The site considered here, on the DUF1508 domain-containing protein from Methylobacterium, joins a β-strand to the face of a helix. The chemical problem is its mixed character: greasy side chains lie close to several acids and a lone arginine, so a binder has to bury hydrophobic surface without leaving charges unanswered. The binder is an antibody Fv, a heavy-chain and a light-chain variable domain. Every structure and every change in binding described below is computed, taken from a structure prediction model's own judgement of each variant's interface, and none has been measured.

Target sequence: MSDIQTDTYPFSLDVEPVGESGSLFQWSIRKNGKLHQRSDRKHPTEAKARAHGEAEIERLIRDRGR

Starting antibody: VH: QVQLVQSGAEVKKPGSSVKVSCKASGGTDRFLVLSWVRQAPGQGLEWMGWIIPSYGTTNYAQKFQGRVIITADESSNTAYMELNSLKSEDTAVYYCAKDNITVYYPPISIRLAYMDIWGQGTMVTVSS VL: DIVLTQTPLSLPVSLGDQASISCRSSQSLLNSDGTTYLHWYLQKPGQSPKLLIYKVSRRYSGVPDRFSGSGSGTDFTLKISRVEAEDLGVYFCSQTKIPNRVTFGAGTKLELK

Structure prediction before any mutation:
């Protein structure tokens, strides 16, 4: 039952509103189901947060295992 | 902040159809997912289906399969829910709601979670 | 479909009371990704539903900390530590464990005695 690197790119991206008003957005990247990285910046829209998080996902995929 | 604005109230006769619109604004992206949920007077919530407007992908609750058609116009960020062969028990408030999602990368799937932004609701009354 | 059973269906309270609402699922809401997909909504009179708690215990942005969620597997609870007037309305649990078969509990009406 091992899902070592041969099966998947196991990154996931969640984007959630933050703060009392919910007007800013933060992304979270999980690797193999565990929290790996969360944005330090808060973003003004869900779309901007997702774009920023996707760029980080691309960097992580490029750098994985090598 | 995403906002959802729905079309106005409708009064329909049994056997007819209704088409309710839901316009999304405020920073939507290509992974926008919209659900439709209805609520008969004094009753609970009933999920009808969802659409991903950018892909046109839909999924319907089994109860509504064959009677509901959910469509979208990506250029206007508007989704539509059409319910056919109306009966008096279809009298309800119809809501659209934005689903929060998880995306798995490289993008191979989207996982829906909760509905965090809701439209104002559209009352549809079916009476003879 | 996954059936969600809420109890009680009506919960009369006085302002300042603690309130507790149960949601029981016909099958486990724990997904293979380690997340449990149980959420709570409040519908105030004349309003659309609003998200309170997602994934069992996470408060949505802007939700007061007097609301808390707990539970696992099939049994879940929403608690309000001190009921305020703006908390009155109908509370629904919902599951998205099966996201193309979303279901809701029947609702619990929180109302004044």
């Amino acid at each position: 039952m091992s899902d070592i690197q041969t099966d998947t790119y196991p990154f996931s991206l969640d984007v959630e509103p933050v703060g009392e008003s919910g007007s800013l957005f933060q992304w979270s990247i999980r690797k193999n189901g565990k929290l790996h990285q969360r944005s330090d910046r808060k973003h003004p829209t869900e779309a901007k947060a997702r774009a920023h998080g996707e760029a980080e996902i691309e960097r992580l995929i490029r750098d994985r295992g090598r | 902040q995403v906002q959802l604005v729905q079309s106005g109230a409708e009064v329909k006769k049994p056997g007819s159809s209704v088409k309710v619109s839901c316009k999304a604004s405020g920073g939507t992206d290509r992974f926008l997912v919209l659900s439709w949920v209805r609520q008969a007077p004094g009753q609970g919530l009933e999920w009808m289906g969802w659409i991903i407007p950018s892909y046109g992908t839909t999924n319907y609750a089994q109860k509504f399969q064959g009677r509901v058609i959910i469509t979208a116009d990506e250029s206007s960020n508007t989704a539509y829910m059409e319910l056919n062969s109306l009966k008096s028990e279809d009298t309800a408030v119809y809501y659209c709601a934005k689903d929060n999602i998880t995306v798995y990368y490289p993008p191979i799937s989207i996982r829906l979670a909760y509905m965090d932004i809701w439209g104002q609701g559209t009352m549809v009354t079916v009476s003879s | 479909d996954i059936v969600l059973t809420q109890t009680p269906l009506s919960l009369p309270v006085s302002l300042g009371d603690q309130a507790s609402i149960s949601c029981r699922s016909s099958q486990s809401l724990l997904n293979s990704d380690g997340t449990t997909y149980l959420h709570w909504y409040l519908q105030k009179p004349g309003q659309s539903p609003k998200l309170l708690i997602y994934k069992v215990s996470r408060r949505y942005s802007g939700v007061p900390d007097r609301f808390s969620g707990s539970g696992s597997g099939t049994d879940f609870t929403l608690k309000i530590s001190r009921v305020e007037a703006e908390d009155l309305g109908v509370y629904f649990c919902s599951q998205t464990k099966i996201p193309n078969r979303v279901t809701f509990g029947a609702g619990t009406k929180l109302e004044l005695k």

Residues are numbered sequentially along each chain, not by an antibody scheme. In the starting model, heavy-chain CDR-H3 runs along the target strand, where the backbones of V103 and Y105 hydrogen-bond with those of target L13 and F11. The Y105 side chain also reaches the helix, packing on I57 and hydrogen-bonding to E54. From CDR-H1, D29 and R30 form salt bridges with target R50 and E54. The light chain sits at the far end of the strand, with Y60 and S61 against P17. This antibody is the first baseline.

The first design combines two heavy-chain swaps, F31Y + D99F. F31, in CDR-H1, packs on target R50, while D99, in CDR-H3, has no steady target contact. F31Y + D99F yields a binder that, compared to the baseline, is predicted to grip the target more firmly. Y31 still packs on R50 and now also packs on and hydrogen-bonds to E54; F99 remains without a steady contact. The added hydroxyl probably helps by giving the acid a polar partner, though the share owed to D99F is unknown. Both swaps enter the baseline.

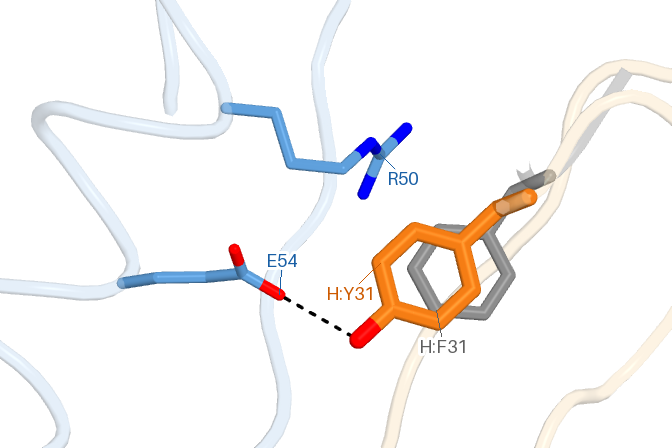
Heavy-chain F31Y beside target R50 and E54, with the old side chain in gray, the new one in orange and the target's residues in blue. Only one of the repeated predictions is pictured each time, with dashes for its possible hydrogen bonds; the text goes by what most predictions agree on, which may be fewer bonds.

The next design pairs Y31F with V103I, both in the heavy chain. Y31 packs on target R50 and E54 and hydrogen-bonds to E54; V103, in CDR-H3, pairs through its backbone with L13. The double swap seems to diminish affinity, according to the model. F31 keeps the packing but loses the hydrogen bond, while I103 keeps its backbone pairing and adds packing on R50. The likeliest reason is the missing hydroxyl opposite E54. The baseline stays as it was.

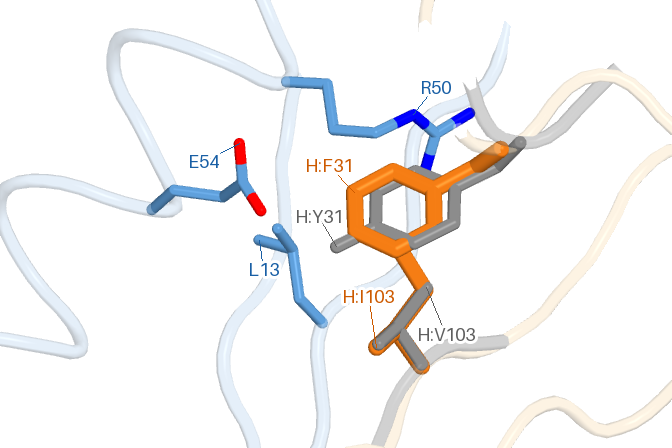
Heavy-chain V103I and Y31F, with target L13, R50 and E54.

Heavy-chain Y105N + L112F alters CDR-H3 at two points. Y105 pairs with the F11 backbone, packs on target F11 and I57, and hydrogen-bonds to E54; L112 packs on M1. With both swaps in place, predicted affinity for the target worsens sharply. The model no longer settles on a trustworthy placement for either residue, so no new contacts can be read. A plausible reason is that asparagine is too small and too polar to replace a tyrosine set among hydrophobic residues. The design is not carried forward.

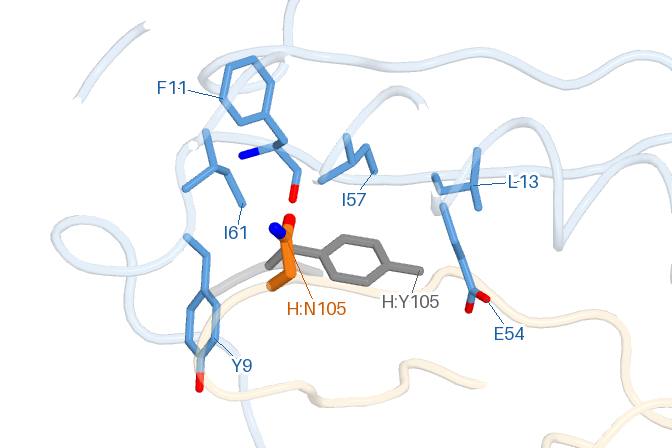
Heavy-chain Y105N, with target Y9, F11, L13, E54, I57 and I61.

V103I returns, this time beside D29S in heavy-chain CDR-H1. D29 packs on target A47 and forms a salt bridge with R50, but it also lies close to the like-charged E46. V103 again contributes its backbone pairing with L13. Honestly, the D29S + V103I mutant looks like a wash in the predictions. S29 keeps only the packing on A47, I103 packs on R50, the I101 backbone gains a hydrogen bond to R50, and Y105 loses its hydrogen bond to E54. Losing the salt bridge may be offset by removing the repulsion from E46. The baseline is unchanged.

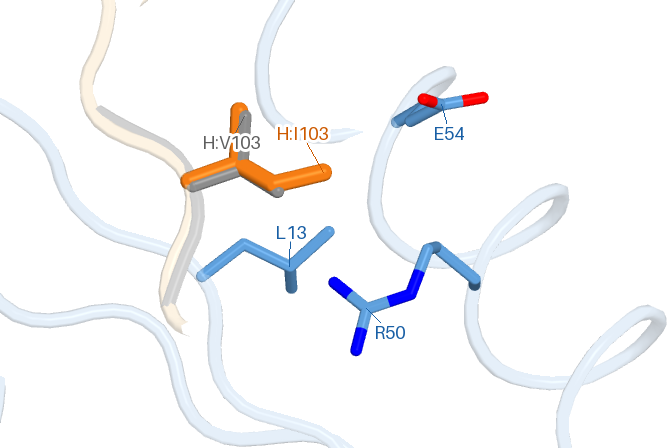
Heavy-chain V103I, with target L13, R50 and E54.

Y105G + R111T returns to heavy-chain CDR-H3. Y105 carries the contacts already described, to F11, I57 and E54, whereas R111 has no steady target contact. For Y105G + R111T, predicted binding to the target is far lower. Once more the model offers no dependable placement for either new residue. Glycine has no side chain with which to fill the tyrosine's place, which probably accounts for much of the loss. The baseline stands.

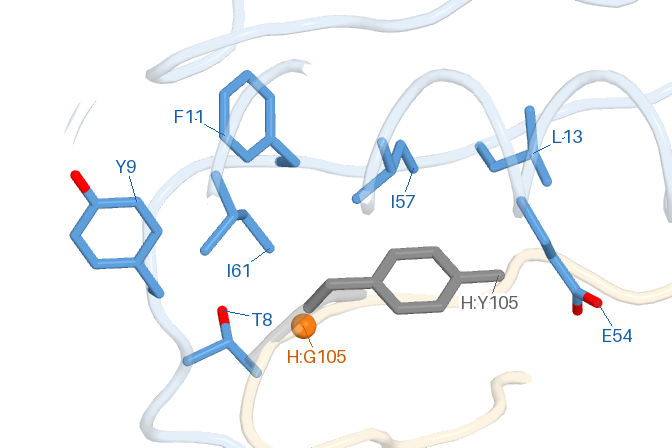
Heavy-chain Y105G, with target T8, Y9, F11, L13, E54, I57 and I61.

The next pair is heavy-chain T57L + T102I. T57, in CDR-H2, has no steady target contact; T102, in CDR-H3, packs on and hydrogen-bonds to target D14. T57L + T102I yields a binder that, compared to the baseline, is predicted to grip the target less firmly. I102 still packs on D14 but cannot hydrogen-bond through its side chain, and L57 finds no steady contact. Light-chain K55 gains a salt bridge with E16, and light-chain G62 a backbone hydrogen bond with E20. The likely cost is an acid left facing a purely hydrophobic side chain. Neither swap is kept.

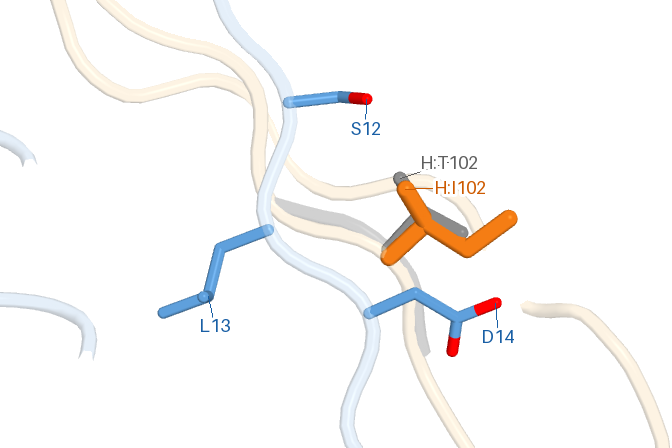
Heavy-chain T102I, with target S12, L13 and D14.

I101V + T96N places one swap in each chain. Heavy-chain I101, in CDR-H3, packs on target R50; light-chain T96, in CDR-L3, has no steady target contact. The pair seems to enhance affinity, again as a prediction. Yet V101 makes only slight contact with L13, D14 and R50, and N96 makes no steady contact at all. The contacts therefore don't explain the gain, and neither swap can be credited alone. Both are carried into the new baseline.

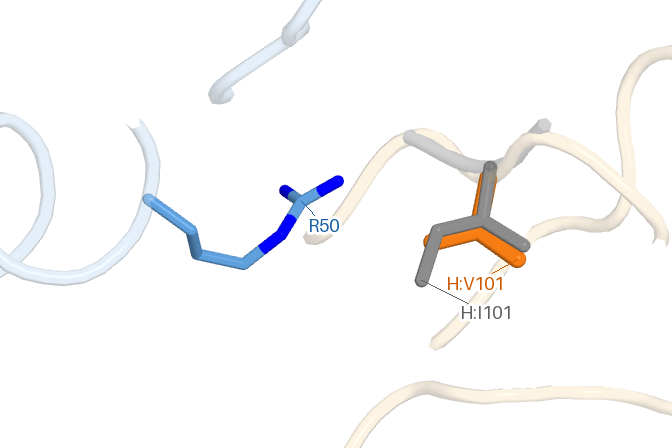
Heavy-chain I101V, with target R50.

G27I + R30F changes two CDR-H1 positions in the heavy chain. The G27 backbone hydrogen-bonds with that of target A47, and R30 forms a salt bridge with E54. With these swaps, predicted affinity for the target worsens by a wide margin. I27 packs on T45 but loses the backbone pairing, and F30 has no steady contact. Y31 and Y105 also stop packing on E54, while light-chain K55 gains a salt bridge with D14. An uncharged phenylalanine cannot answer the charge of E54, a likely part of the loss. The baseline remains in place.

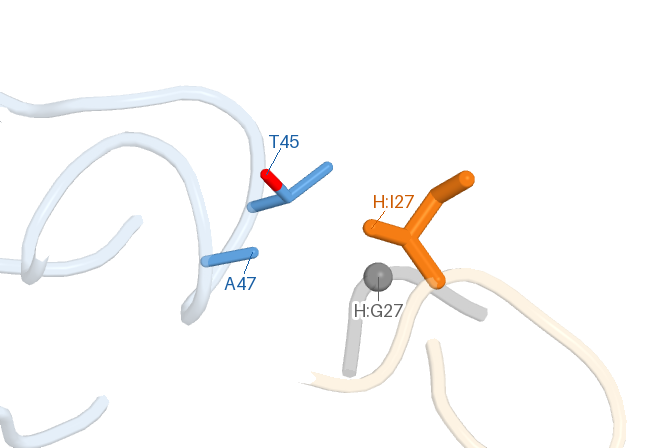
Heavy-chain G27I, with target T45 and A47.

R30P + V103S tests the same arginine together with CDR-H3. In the baseline, heavy-chain R30 is salt-bridged to target E54, and V103 shares backbone hydrogen bonding with L13. Honestly, the R30P + V103S mutant looks like a large step backward in the model. P30 has no steady contact, and D29 no longer packs on A47. S103 keeps the backbone pairing and even gains a hydrogen bond to R50. The more probable culprit is the lost positive charge opposite E54, though the two swaps are not separated. The baseline is retained.

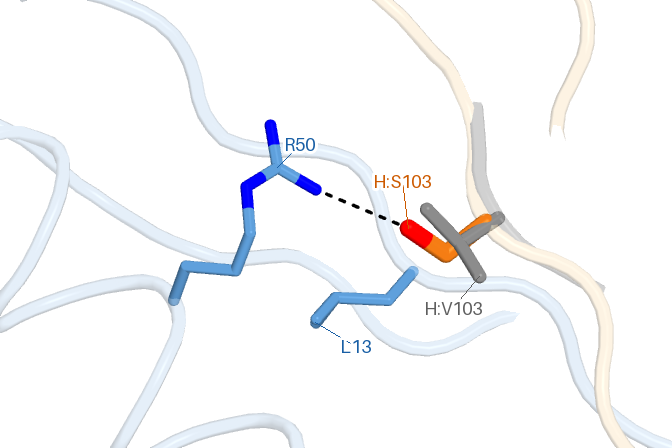
Heavy-chain V103S, with target L13 and R50.

Heavy-chain D29M + S109F comes next. D29 packs on target A47, bridges to R50 and sits near the like charge of E46; S109, in CDR-H3, packs on Y9. For D29M + S109F, predicted binding to the target is steady. M29 packs on E46 and A47, and F109 on M1, I4 and Y9. The V101 backbone gains a hydrogen bond to R50, the light-chain S32 side chain gains one to the I4 backbone, and Y105 no longer packs on E54. Added hydrophobic contact may compensate for the lost salt bridge. With no gain, the baseline is kept.

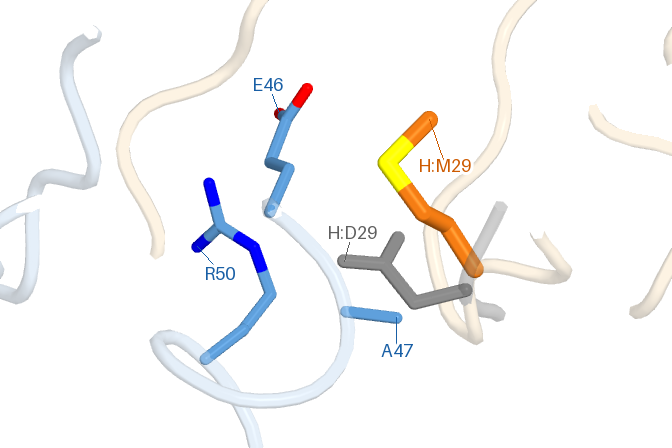
Heavy-chain D29M, with target E46, A47 and R50.

N100G + N31I again spans both chains. The side chain of heavy-chain N100, in CDR-H3, hydrogen-bonds to the backbone of target V15; light-chain N31, in CDR-L1, has no steady contact. N100G + N31I yields a binder that, compared to the baseline, is expected to hold the target less firmly. G100 has no steady contact, and I31 only grazes D3. Glycine has no side chain to replace the lost hydrogen bond, which is the simplest reading. The baseline does not change.

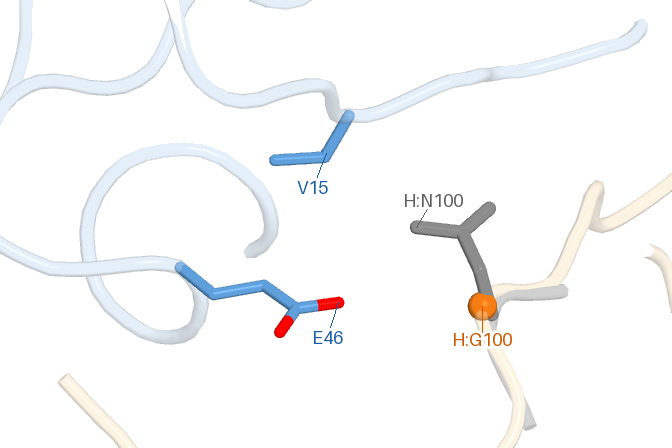
Heavy-chain N100G, with target V15 and E46.

Heavy-chain G27L + V101I revisits two positions. G27 offers its backbone to target A47, and V101 lightly touches L13, D14 and R50. The double swap seems to diminish affinity in the model's estimate. L27 packs on T45 without the backbone hydrogen bond, and I101 packs on R50, while Y31 and Y105 lose their packing on E54. The bulkier residue at position 27 may disturb the pairing with A47, but V101I could contribute too. The baseline holds.

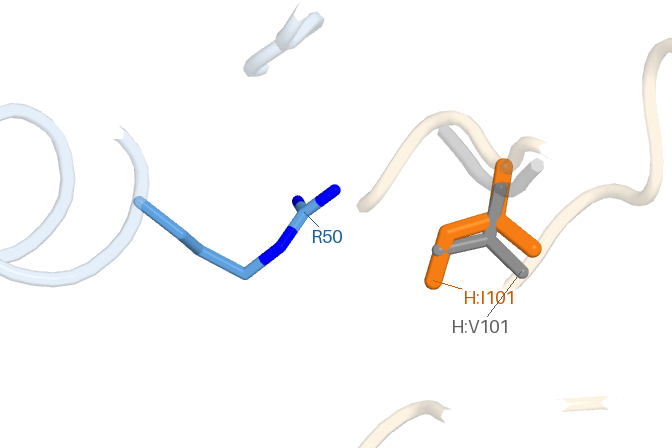
Heavy-chain V101I, with target R50.

P107S + Y60F makes one modest change in each chain. Heavy-chain P107, in CDR-H3, packs on target Y9; light-chain Y60, in CDR-L2, packs on P17. With both in place, predicted affinity for the target is maintained. S107 still packs on Y9 and F60 on P17, and Y105 adds packing on L13. The result fits the contacts: phenylalanine keeps the aromatic ring, and no polar contact of Y60 is there to lose. As a tie, the design leaves the baseline alone.

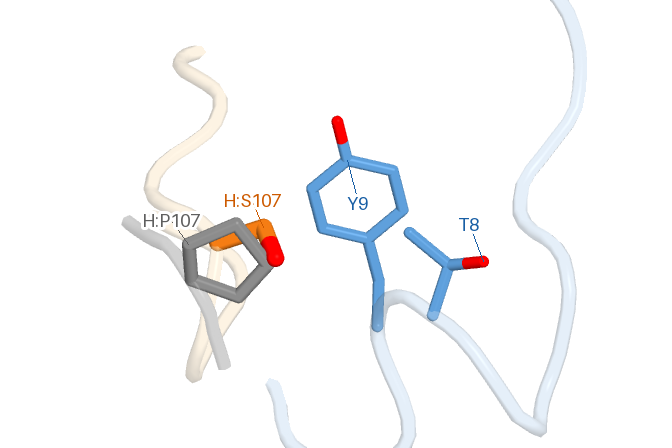
Heavy-chain P107S, with target T8 and Y9.

Y105G reappears, now with light-chain Y54I. Heavy-chain Y105 pairs with the F11 backbone, packs on target F11, E54 and I57, and hydrogen-bonds to E54; light-chain Y54, a framework residue, scarcely meets E16. Honestly, the Y105G + Y54I mutant looks like a severe step backward, as predicted. G105 keeps its backbone pairing with F11 but nothing else, and I54 still only brushes E16. The missing aromatic side chain at 105 is the likely reason. The baseline is not replaced.

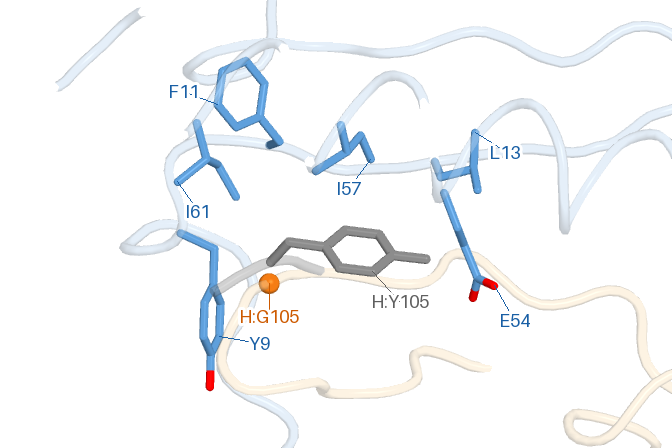
Heavy-chain Y105G, with target Y9, F11, L13, E54, I57 and I61.

N100Y + Y114W enlarges two heavy-chain CDR-H3 residues. The N100 side chain hydrogen-bonds to the target V15 backbone, and Y114 makes slight contact with E16. For N100Y + Y114W, predicted binding to the target is far lower. Y100 nevertheless keeps the bond to V15, adds one to D14, and packs on V15 and E16; W114 has no steady contact. In the light chain, N31 gains a hydrogen bond to D3 and P99 packs on S2. These added contacts don't explain the loss, though crowding by the larger side chains is possible. The baseline persists.

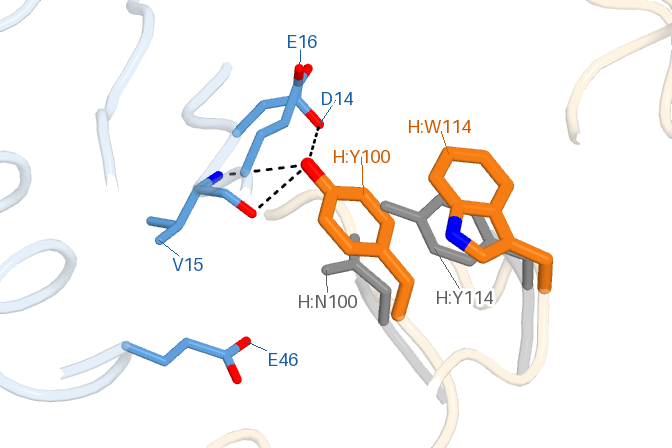
Heavy-chain N100Y and Y114W, with target D14, V15, E16 and E46.

D29S returns with P107G, both in the heavy chain. D29 has its salt bridge to target R50, its packing on A47 and its unfavorable neighbor E46; P107 packs on Y9. D29S + P107G yields a binder predicted to grip the target just as firmly as the baseline. S29 keeps the A47 packing, and G107 barely reaches Y9. The V101 backbone gains a hydrogen bond to R50, and Y105 packs on L13. As before, relief from E46 may balance the lost salt bridge. Nothing is carried forward.

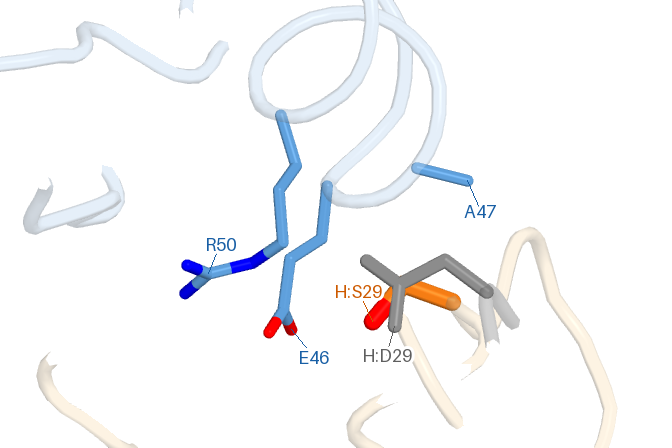
Heavy-chain D29S, with target E46, A47 and R50.

Y104Q + Y105V replaces two neighboring heavy-chain tyrosines in CDR-H3. Y104 packs on target Y9 and S12; Y105 pairs with the F11 backbone, packs on F11, E54 and I57, and hydrogen-bonds to E54. The pair seems to diminish affinity greatly, by the model's reckoning. Q104 keeps only S12. V105 retains the backbone pairing and packs on I57 and I61, but loses F11 and E54; V103 now packs on R50, and D29 no longer sits close to E46. Valine is smaller than tyrosine and lacks both ring and hydroxyl, a likely reason for the drop. The baseline survives.

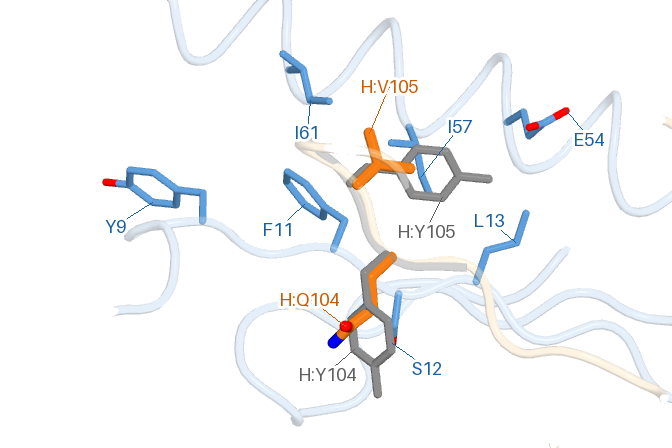
Heavy-chain Y105V and Y104Q, with target Y9, F11, S12, L13, E54, I57 and I61.

The overall best is therefore the design carrying heavy-chain F31Y, D99F and I101V with light-chain T96N. It is predicted to bind far more strongly than the starting antibody, and the model is confident in its interface.

Best design: VH: QVQLVQSGAEVKKPGSSVKVSCKASGGTDRYLVLSWVRQAPGQGLEWMGWIIPSYGTTNYAQKFQGRVIITADESSNTAYMELNSLKSEDTAVYYCAKFNVTVYYPPISIRLAYMDIWGQGTMVTVSS VL: DIVLTQTPLSLPVSLGDQASISCRSSQSLLNSDGTTYLHWYLQKPGQSPKLLIYKVSRRYSGVPDRFSGSGSGTDFTLKISRVEAEDLGVYFCSQNKIPNRVTFGAGTKLELK

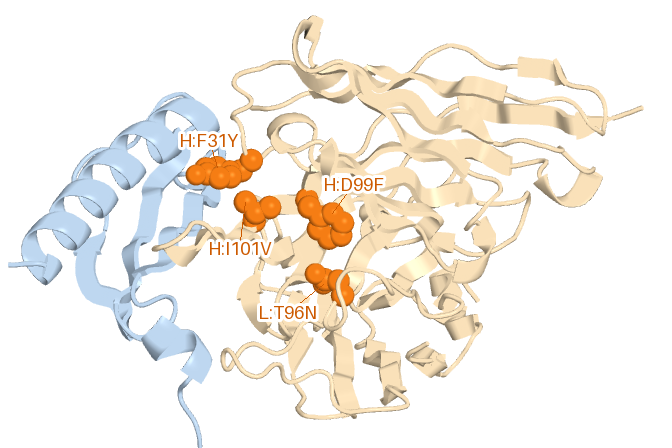
The whole final complex, with the target in pale blue, the binder in pale orange, and the side chains that differ from the start as orange spheres.

What this target wants, as far as the predictions show, is above all a tyrosine at heavy-chain 105, a large aromatic that can pack on F11 and I57 while offering a polar group to E54. Asparagine, glycine and valine all fare far worse there, each alongside another swap, and backbone pairing alone does not rescue the position. Phenylalanine is untested, so the hydroxyl's own worth remains open. The predictions also favor a positive charge at position 30 to answer E54, a tyrosine at 31 for the same acid, and a glycine at 27, where larger hydrophobic residues lose the backbone bond to A47.

Along the strand, position 102 appears to want a small side chain that can hydrogen-bond to D14, and position 100 an asparagine, since both glycine and tyrosine do worse. Valine at 101 looks preferable to isoleucine, but always in company with other swaps and without a clear contact to explain it. Positions 29 and 107 are more forgiving: losing the salt bridge to R50 or trimming the proline costs little in the combinations tried. On the light chain, an aromatic at 60 suits P17, with or without its hydroxyl. The changes to avoid are those that strip the ring from 105, remove the charge at 30 or add bulk at 27. Because every design joins two swaps, these remain patterns in the predictions rather than isolated effects.